Designing a minibinder against NADH-quinone oxidoreductase subunit C

The target is NADH-quinone oxidoreductase subunit C from Photobacterium, possibly just one domain of it.

Target sequence: MDGISLDASCIDMPTLVVPPKKLITLCQQLKQDPKFKFNFLSDIGGVDFLGREPRFEVVYHLFSIELNHRIRLKCPLAEGATIPTVSKIWSCADWHEREAFDMFGIVFSDHPSLKRIYMDDDFKGFPLRKDFPVRGYQDDLNPFGEPEPEGDN

Starting binder: QSIVELLANLAELLLDNGESSESVYKVMRQAIRIAEANPKYAGMAADLKRAFRRLRRKLRERDQ

Computed backbone of the complex, before any changes:
């Protein structure tokens, strides 16, 4: 839980499970070290494991064009927790992190402008969460959506 | 260049970062497993086992 470990079940490419607090240092090393040279971030995605603690996982795919290597990083993330932005390491991460925020509500700390991309600013909820209702939540553009939950969370 | 070399380099990175011996071993064992299972890496398997013994020695010294 506290350390970085290999996910040996992933056979398509080397995959590390990385605590969010170790993410930035590792990413800097993977980009800058001549043995790794991961200059290219292919994508960032979210995964919702509704029912698991931690609930979310942020997945990073990195590519070294020069060395022809790929690596996957998986960051388990509790609902409501933040994960640091990697946008200062790979500028294309800016957009990928906004996608994950828009779809899952995953907050990337220190992101320069963490705003929705696909959903309108007033859209209710996060549509790729497993507990997002089939008809969505009620708003001006969706009068038949579900009422938002009352109370906590 | 190869997945085996990447995994060996990752094991050394984790060691240098102070990660647990189990985390380091898990990466190195995977590199050896792949090298032994694939004939194109046959010339690397012995070298990887020697590197693993060297890493194990470093880990024991670190942990003292």
């Amino acid at each position: 839980m506290d350390g970085i470990s290999l996910d040996a079940s992933c056979i398509d490419m080397p995959t590390l499970v990385v605590p969010p607090k170790k993410l930035i240092t590792l990413c800097q090393q993977l980009k800058q070290d001549p043995k790794f040279k991961f200059n290219f971030l292919s994508d960032i995605g979210g995964v919702d494991f509704l029912g698991r603690e931690p609930r979310f996982e942020v997945v990073y795919h990195l590519f070294s064009i020069e060395l022809n290597h790929r690596i996957r990083l998986k960051c388990p993330l509790a609902e409501g927790a933040t994960i640091p932005t990697v946008s200062k390491i790979w500028s294309c991460a800016d957009w990928h992190e906004r996608e994950a925020f828009d779809m899952f509500g995953i907050v990337f700390s220190d992101h320069p402008s963490l705003k929705r991309i696909y959903m309108d600013d007033d859209f209710k909820g996060f549509p790729l969460r497993k507990d997002f209702p089939v008809r969505g939540y009620q708003d001006d553009l969706n009068p038949f959506g579900e009422p938002e939950p009352e109370g906590d969370n | 260049q190869s997945i085996v070399e990447l995994l060996a380099n990752l094991a050394e990175l984790l060691l240098d970062n102070g990660e647990s011996s189990e985390s380091v071993y898990k990466v190195m064992r995977q590199a050896i497993r792949i090298a032994e299972a694939n004939p194109k890496y046959a010339g690397m398997a012995a070298d990887l086992k020697r590197a693993f013994r060297r890493l194990r020695r470093k880990l024991r010294e670190r942990d003292q």

Structures and effects on binding are all computed from a model's assessment of the predicted interface, and none is measured.

How does the mutant L14→E/E19→N compare with the reference, the best design so far, here the starting binder? Binder L14, in the first helix, packs against target I4. Binder E19, in the following loop, hydrogen-bonds to the I4 backbone, rests against I4 and K22, and forms a salt bridge with K22.

Result: It is predicted to bind much more weakly. Binder E14 reaches target G3 and the I4 backbone, but N19 only grazes the target, and binder S23 and K26 lose their hydrogen bonds. Losing the salt bridge and putting a charge beside a nonpolar residue may both hurt.

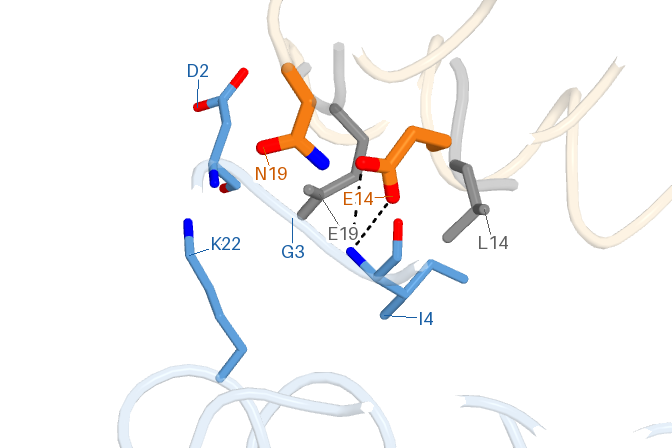
L14→E/E19→N near target G3, I4 and K22, with old side chains gray, new ones orange and target residues blue. Here and below, any dashes link polar atoms that lie close in one sampled model; the text goes by what most predictions agree on, which may be fewer bonds.

What does N9→Y/S23→A/K26→R do? Binder N9, in the first helix, lies against target K35 and F36. In the second helix, S23 and K26 hydrogen-bond to the backbones of target I4 and L6, respectively, and K26 also packs on L6.

Result: Predicted binding is about the same. Binder Y9 keeps the same neighbors, and R26, now joined by V27, touches target L6. Both hydrogen bonds disappear, so they seem dispensable, unless the new packing compensates.

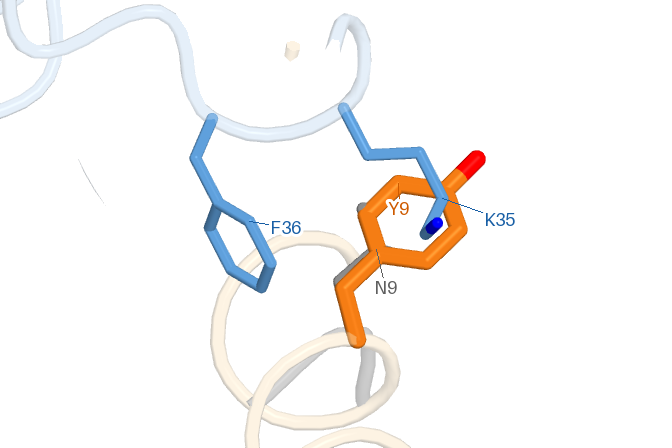
N9→Y beside target K35 and F36.

How does N9→F/E19→K fare? It replaces the binder's amide beside target K35 and F36, and its acid paired with target K22.

Result: The mutant is predicted to bind far more weakly, and the model cannot place it reliably. Since the similar tyrosine was tolerated at position 9, the likelier cause is binder K19 facing the like charge of target K22.

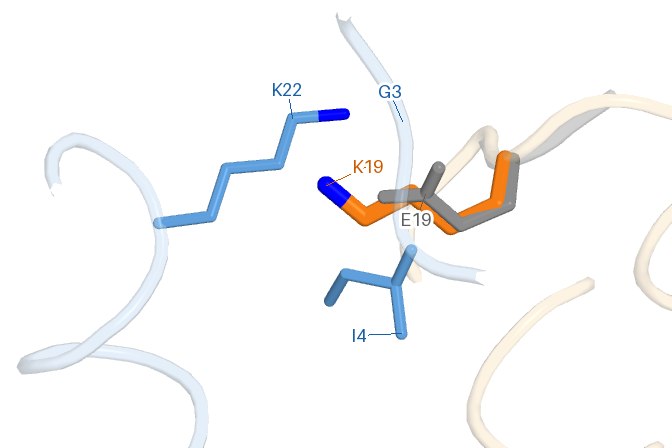
E19→K near target G3, I4 and K22, with the mutant overlaid on the reference pose.

What about N9→A/E19→D? Both binder side chains shorten, one beside target K35 and F36, the other at target I4 and K22.

Result: Much weaker binding is predicted. Binder A9 keeps its neighbors, and D19 retains the salt bridge and hydrogen bond but no longer packs on I4 or K22. Glutamate's length may matter along with its charge, although the alanine could contribute.

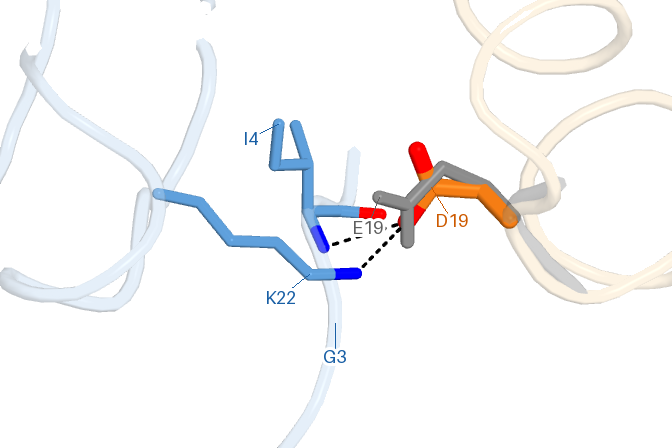
E19→D near target G3, I4 and K22.

What follows from L14→Q/E19→R? Both original binder residues touch target I4, and E19 also pairs with target K22.

Result: This mutant is predicted to bind much more weakly, with no dependable pose. Arginine plausibly repels target K22, and polar glutamine may suit I4 poorly.

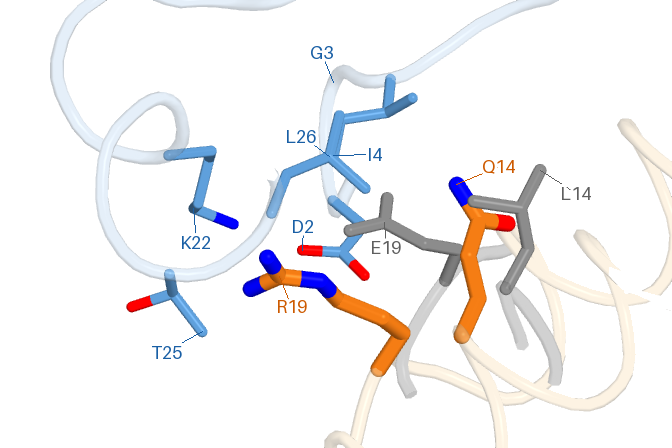
L14→Q/E19→R near target I4, K22, T25 and L26.

How does the interface respond to L10→F/L14→F/K26→S? Binder L10, in the first helix, packs against target F36 and I71, L14 against target I4, and K26 against target L6, with a hydrogen bond to its backbone.

Result: The prediction hardly moves. Both phenylalanines keep the old contacts and reach target L16, and F14 adds target S5. Binder S26 only brushes target L6, and binder L7 leaves target P14. This nonpolar surface seems to accept larger rings without a net gain.

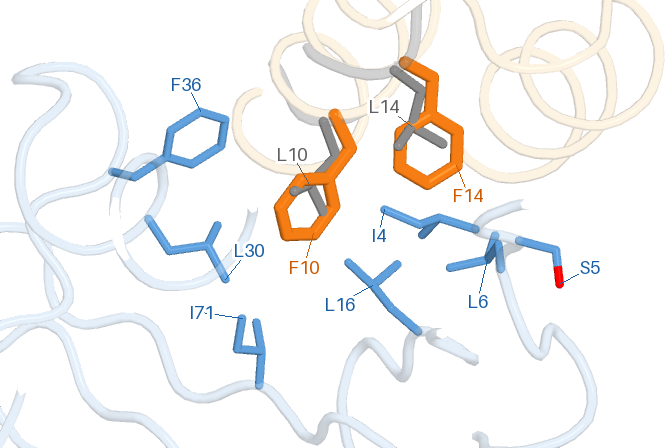
L10→F/L14→F among target I4, S5, L16, F36 and I71.

What happens with E19→R/K26→S? Binder E19 supplies the salt bridge to target K22, and K26 the hydrogen bond to the target L6 backbone.

Result: The binder is predicted to bind far more weakly, and its placement becomes uncertain. Serine at 26 was tolerated in the previous mutant, which points to the charge reversal at 19.

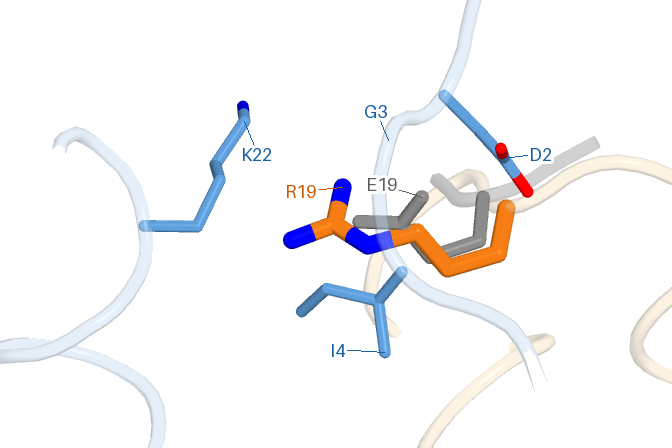
E19→R near target G3, I4 and K22.

Where does N9→D/L13→A lead? Binder N9 touches target K35 and F36, while L13, a helical turn along, packs on target Q29 and F36.

Result: It is predicted to bind more weakly. Binder A13 still touches F36 but loses Q29, and D9 keeps its neighbors without forming a salt bridge to K35. Reduced nonpolar coverage or the new charge beside F36 could be responsible.

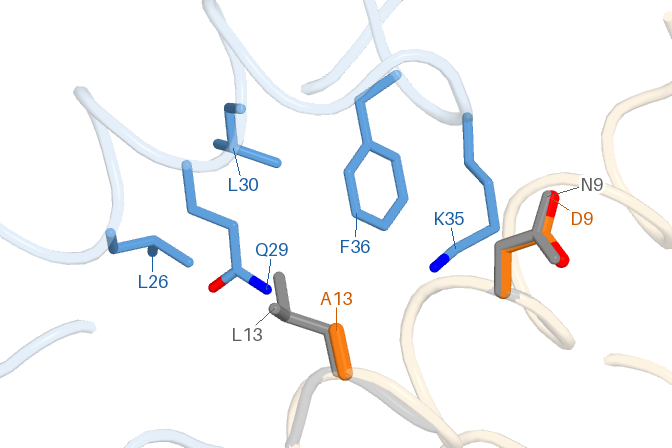
N9→D/L13→A near target Q29, K35 and F36.

What is the effect of Q1→S/Q30→H? At the binder's N-terminus, Q1 makes a backbone hydrogen bond to target H69. In the second helix, Q30 packs against target L6.

Result: The mutant is predicted to bind more tightly and becomes the reference. Binder S1 rests on target H69 and forms a backbone-to-backbone hydrogen bond with target L67, while H30 spans target L6 and A8. A better-seated terminus, broader loop contact or both may explain the gain.

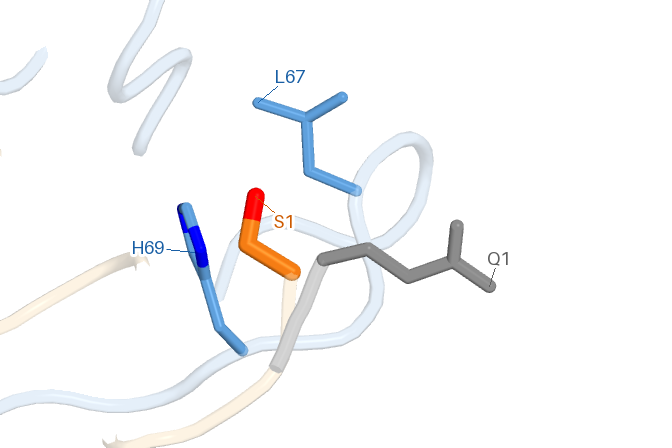
Q1→S beside target L67 and H69.

How does N17→S/E19→H compare with this reference? Binder N17, late in the first helix, hydrogen-bonds to target Q29, and E19 engages target I4 and K22.

Result: It is predicted to bind much more weakly. Binder S17 preserves the bond to Q29. H19 packs on I4 and K22 but makes neither the salt bridge nor the backbone hydrogen bond, suggesting that packing alone is insufficient here.

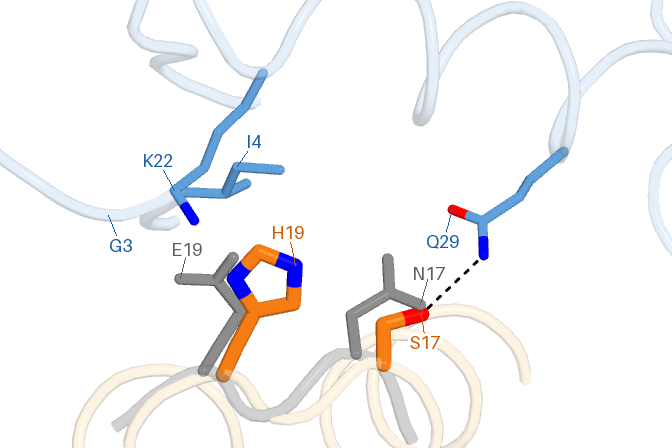
N17→S/E19→H near target I4, K22 and Q29.

What comes of I3→T/L10→I/L13→M? Along the binder's first helix, I3 touches target P14, L10 touches F36 and I71, and L13 touches Q29 and F36.

Result: Predicted binding is essentially unchanged. The old contacts survive, binder I10 adds target L16, and M13 adds target L26 and L30. Positions 10 and 13 appear to accept varied nonpolar shapes.

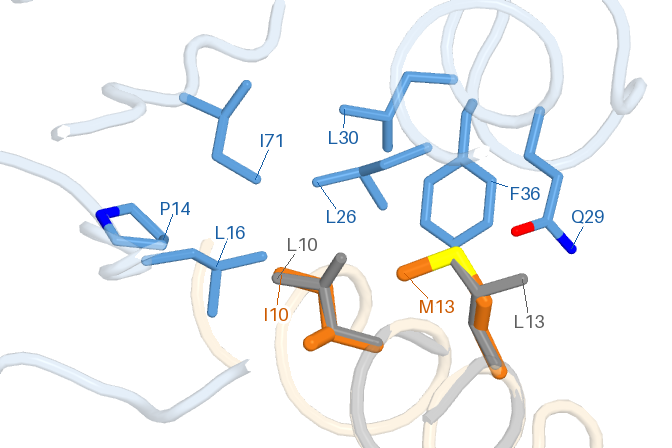
L10→I/L13→M among target L16, L26, Q29, L30, F36 and I71.

How does L6→K/L14→M/V27→A behave? Binder L6, in the first helix, nestles among target P14, F36, F38 and H69. Binder L14 packs on target I4, and V27, in the second helix, only skims target L6.

Result: Far weaker binding is predicted, with no reliable pose. Burying lysine's charge in a largely aromatic pocket is the most plausible cause, though it is not tested alone.

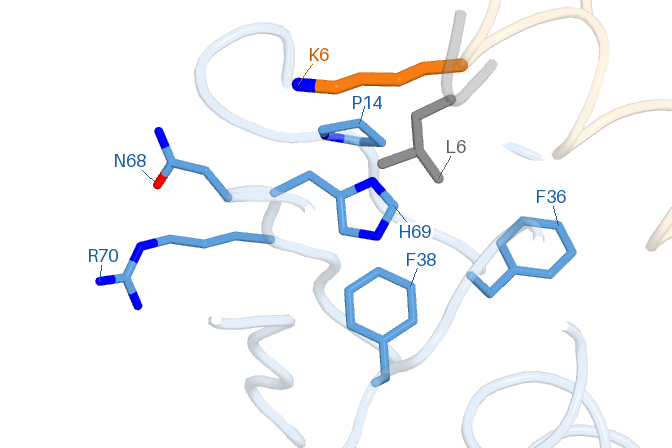
L6→K among target P14, F36, F38 and H69.

What does L7→A/N9→R/N17→F bring? In the binder's first helix, L7 packs on target P14, N9 lies against K35 and F36, and N17 hydrogen-bonds to Q29.

Result: This mutant is predicted to bind much more weakly. Binder R9 bonds to the target K35 backbone, and F17 spreads over target I4, T25, L26 and Q29. However, the Q29 hydrogen bond is gone and A7 has no lasting target contact, losses that may outweigh the additions.

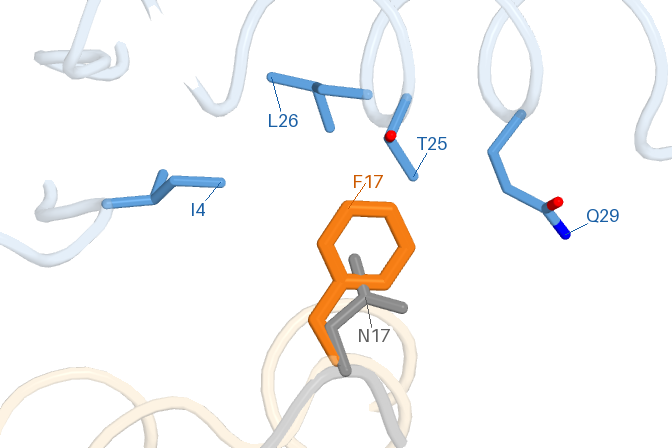
N17→F near target I4, T25, L26 and Q29.

What about S1→P/N9→D? Binder S1 bonds to the target L67 backbone and rests on H69, while N9 touches target K35 and F36.

Result: The pair is predicted to bind more weakly. Binder P1 keeps H69 but loses the L67 bond, and D9 touches only F36. Proline may constrain the terminus, and aspartate at 9 has now appeared in two mutants with weaker predictions.

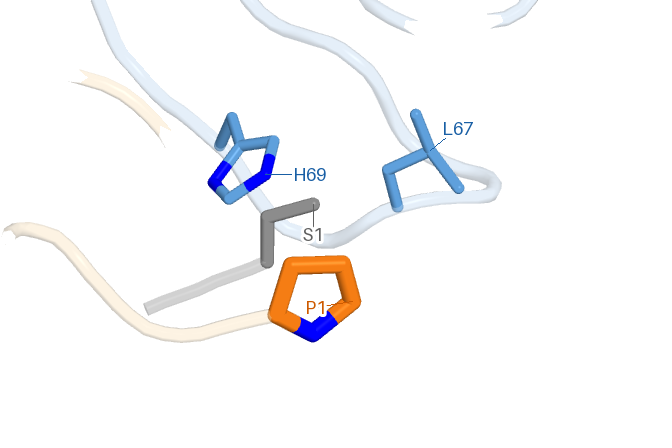
S1→P beside target L67 and H69.

How does I3→K/N17→G/H30→I turn out? Binder I3 packs on target P14, N17 bonds to target Q29, and H30 covers target L6 and A8.

Result: Weaker binding is predicted. Binder K3 keeps P14 and adds a bond to the target I11 backbone, and I30 retains both neighbors, but G17 loses steady contact. Glycine removes the Q29 bond and may loosen the helix, making it a reasonable suspect.

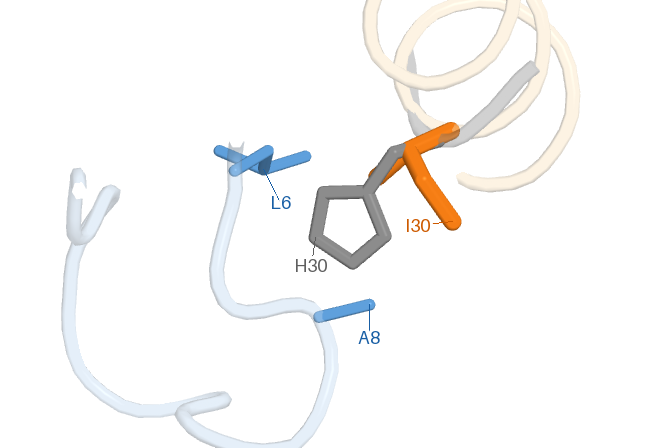
H30→I beside target L6 and A8.

What happens with V4→P/K26→P/H30→R? Binder V4, early in the first helix, has no steady target contact. K26 packs on target L6 and bonds to its backbone, and H30 touches target L6 and A8.

Result: The mutant is predicted to bind more tightly and becomes the reference. Binder R30 packs on target L6 and hydrogen-bonds to the backbones of A8 and C10, as suits a long hydrogen-bond donor beside a loop. P4 stays off the target and P26 only grazes it. Arginine offers the clearest explanation, but the prolines could contribute through the binder's shape.

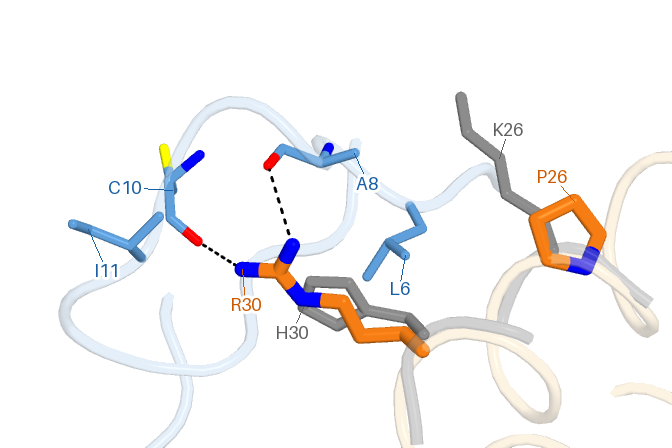
K26→P/H30→R near target L6, A8, C10 and I11.

How does I3→V/L7→A/P26→I fare? Binder I3 and L7 both pack on target P14, while P26 is at the fringe of target L6.

Result: It is predicted to bind much more weakly. Binder V3 keeps P14 and I26 packs on target L6, but A7 again loses contact. Both mutants carrying L7→A fall sharply, suggesting that this leucine matters.

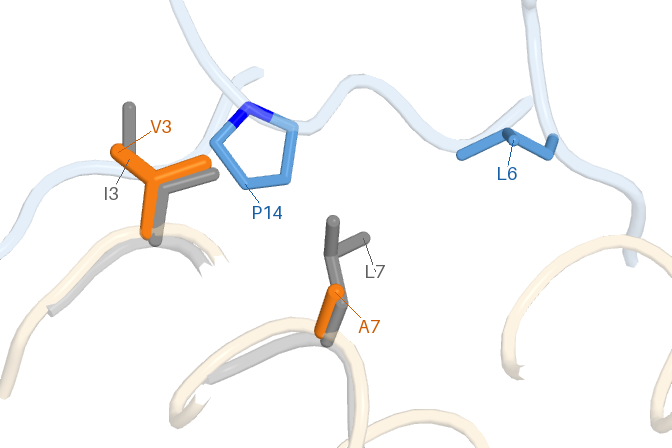
I3→V/L7→A near target L6 and P14.

The best design overall carries Q1→S/V4→P/K26→P/Q30→R. Its interface is modelled with confidence, and it is predicted to bind much more tightly than the starting binder.

Final binder: SSIPELLANLAELLLDNGESSESVYPVMRRAIRIAEANPKYAGMAADLKRAFRRLRRKLRERDQ

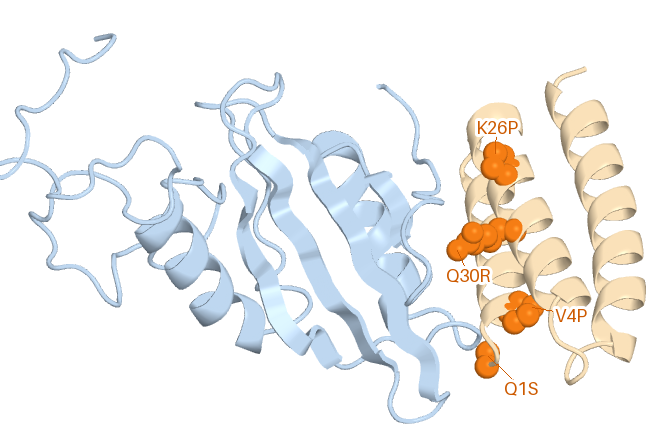
The final complex, with the target pale blue, the binder pale orange and side chains that differ from the start as orange spheres.

Since substitutions always came in groups, the lessons for single positions are inferences. The predictions favor a nonpolar face on the binder's first helix: leucine at 6 against target F36, F38 and H69, leucine at 7 against target P14, and sizable hydrophobic side chains at 10, 13 and 14 against target I71, F36 and I4.

Around this face, they favor glutamate at binder position 19 for target K22 and the I4 backbone, with every replacement tried, even aspartate, accompanying a large predicted loss. They also favor a hydrogen-bonding residue at 17 for target Q29, serine at 1 beside target L67 and H69, and arginine at 30 for the target A8 and C10 backbones. Binder positions 3, 23 and 26 appear more forgiving. The predictions argue against a positive charge at 6 or 19, aspartate at 9, and alanine at 7 or 13.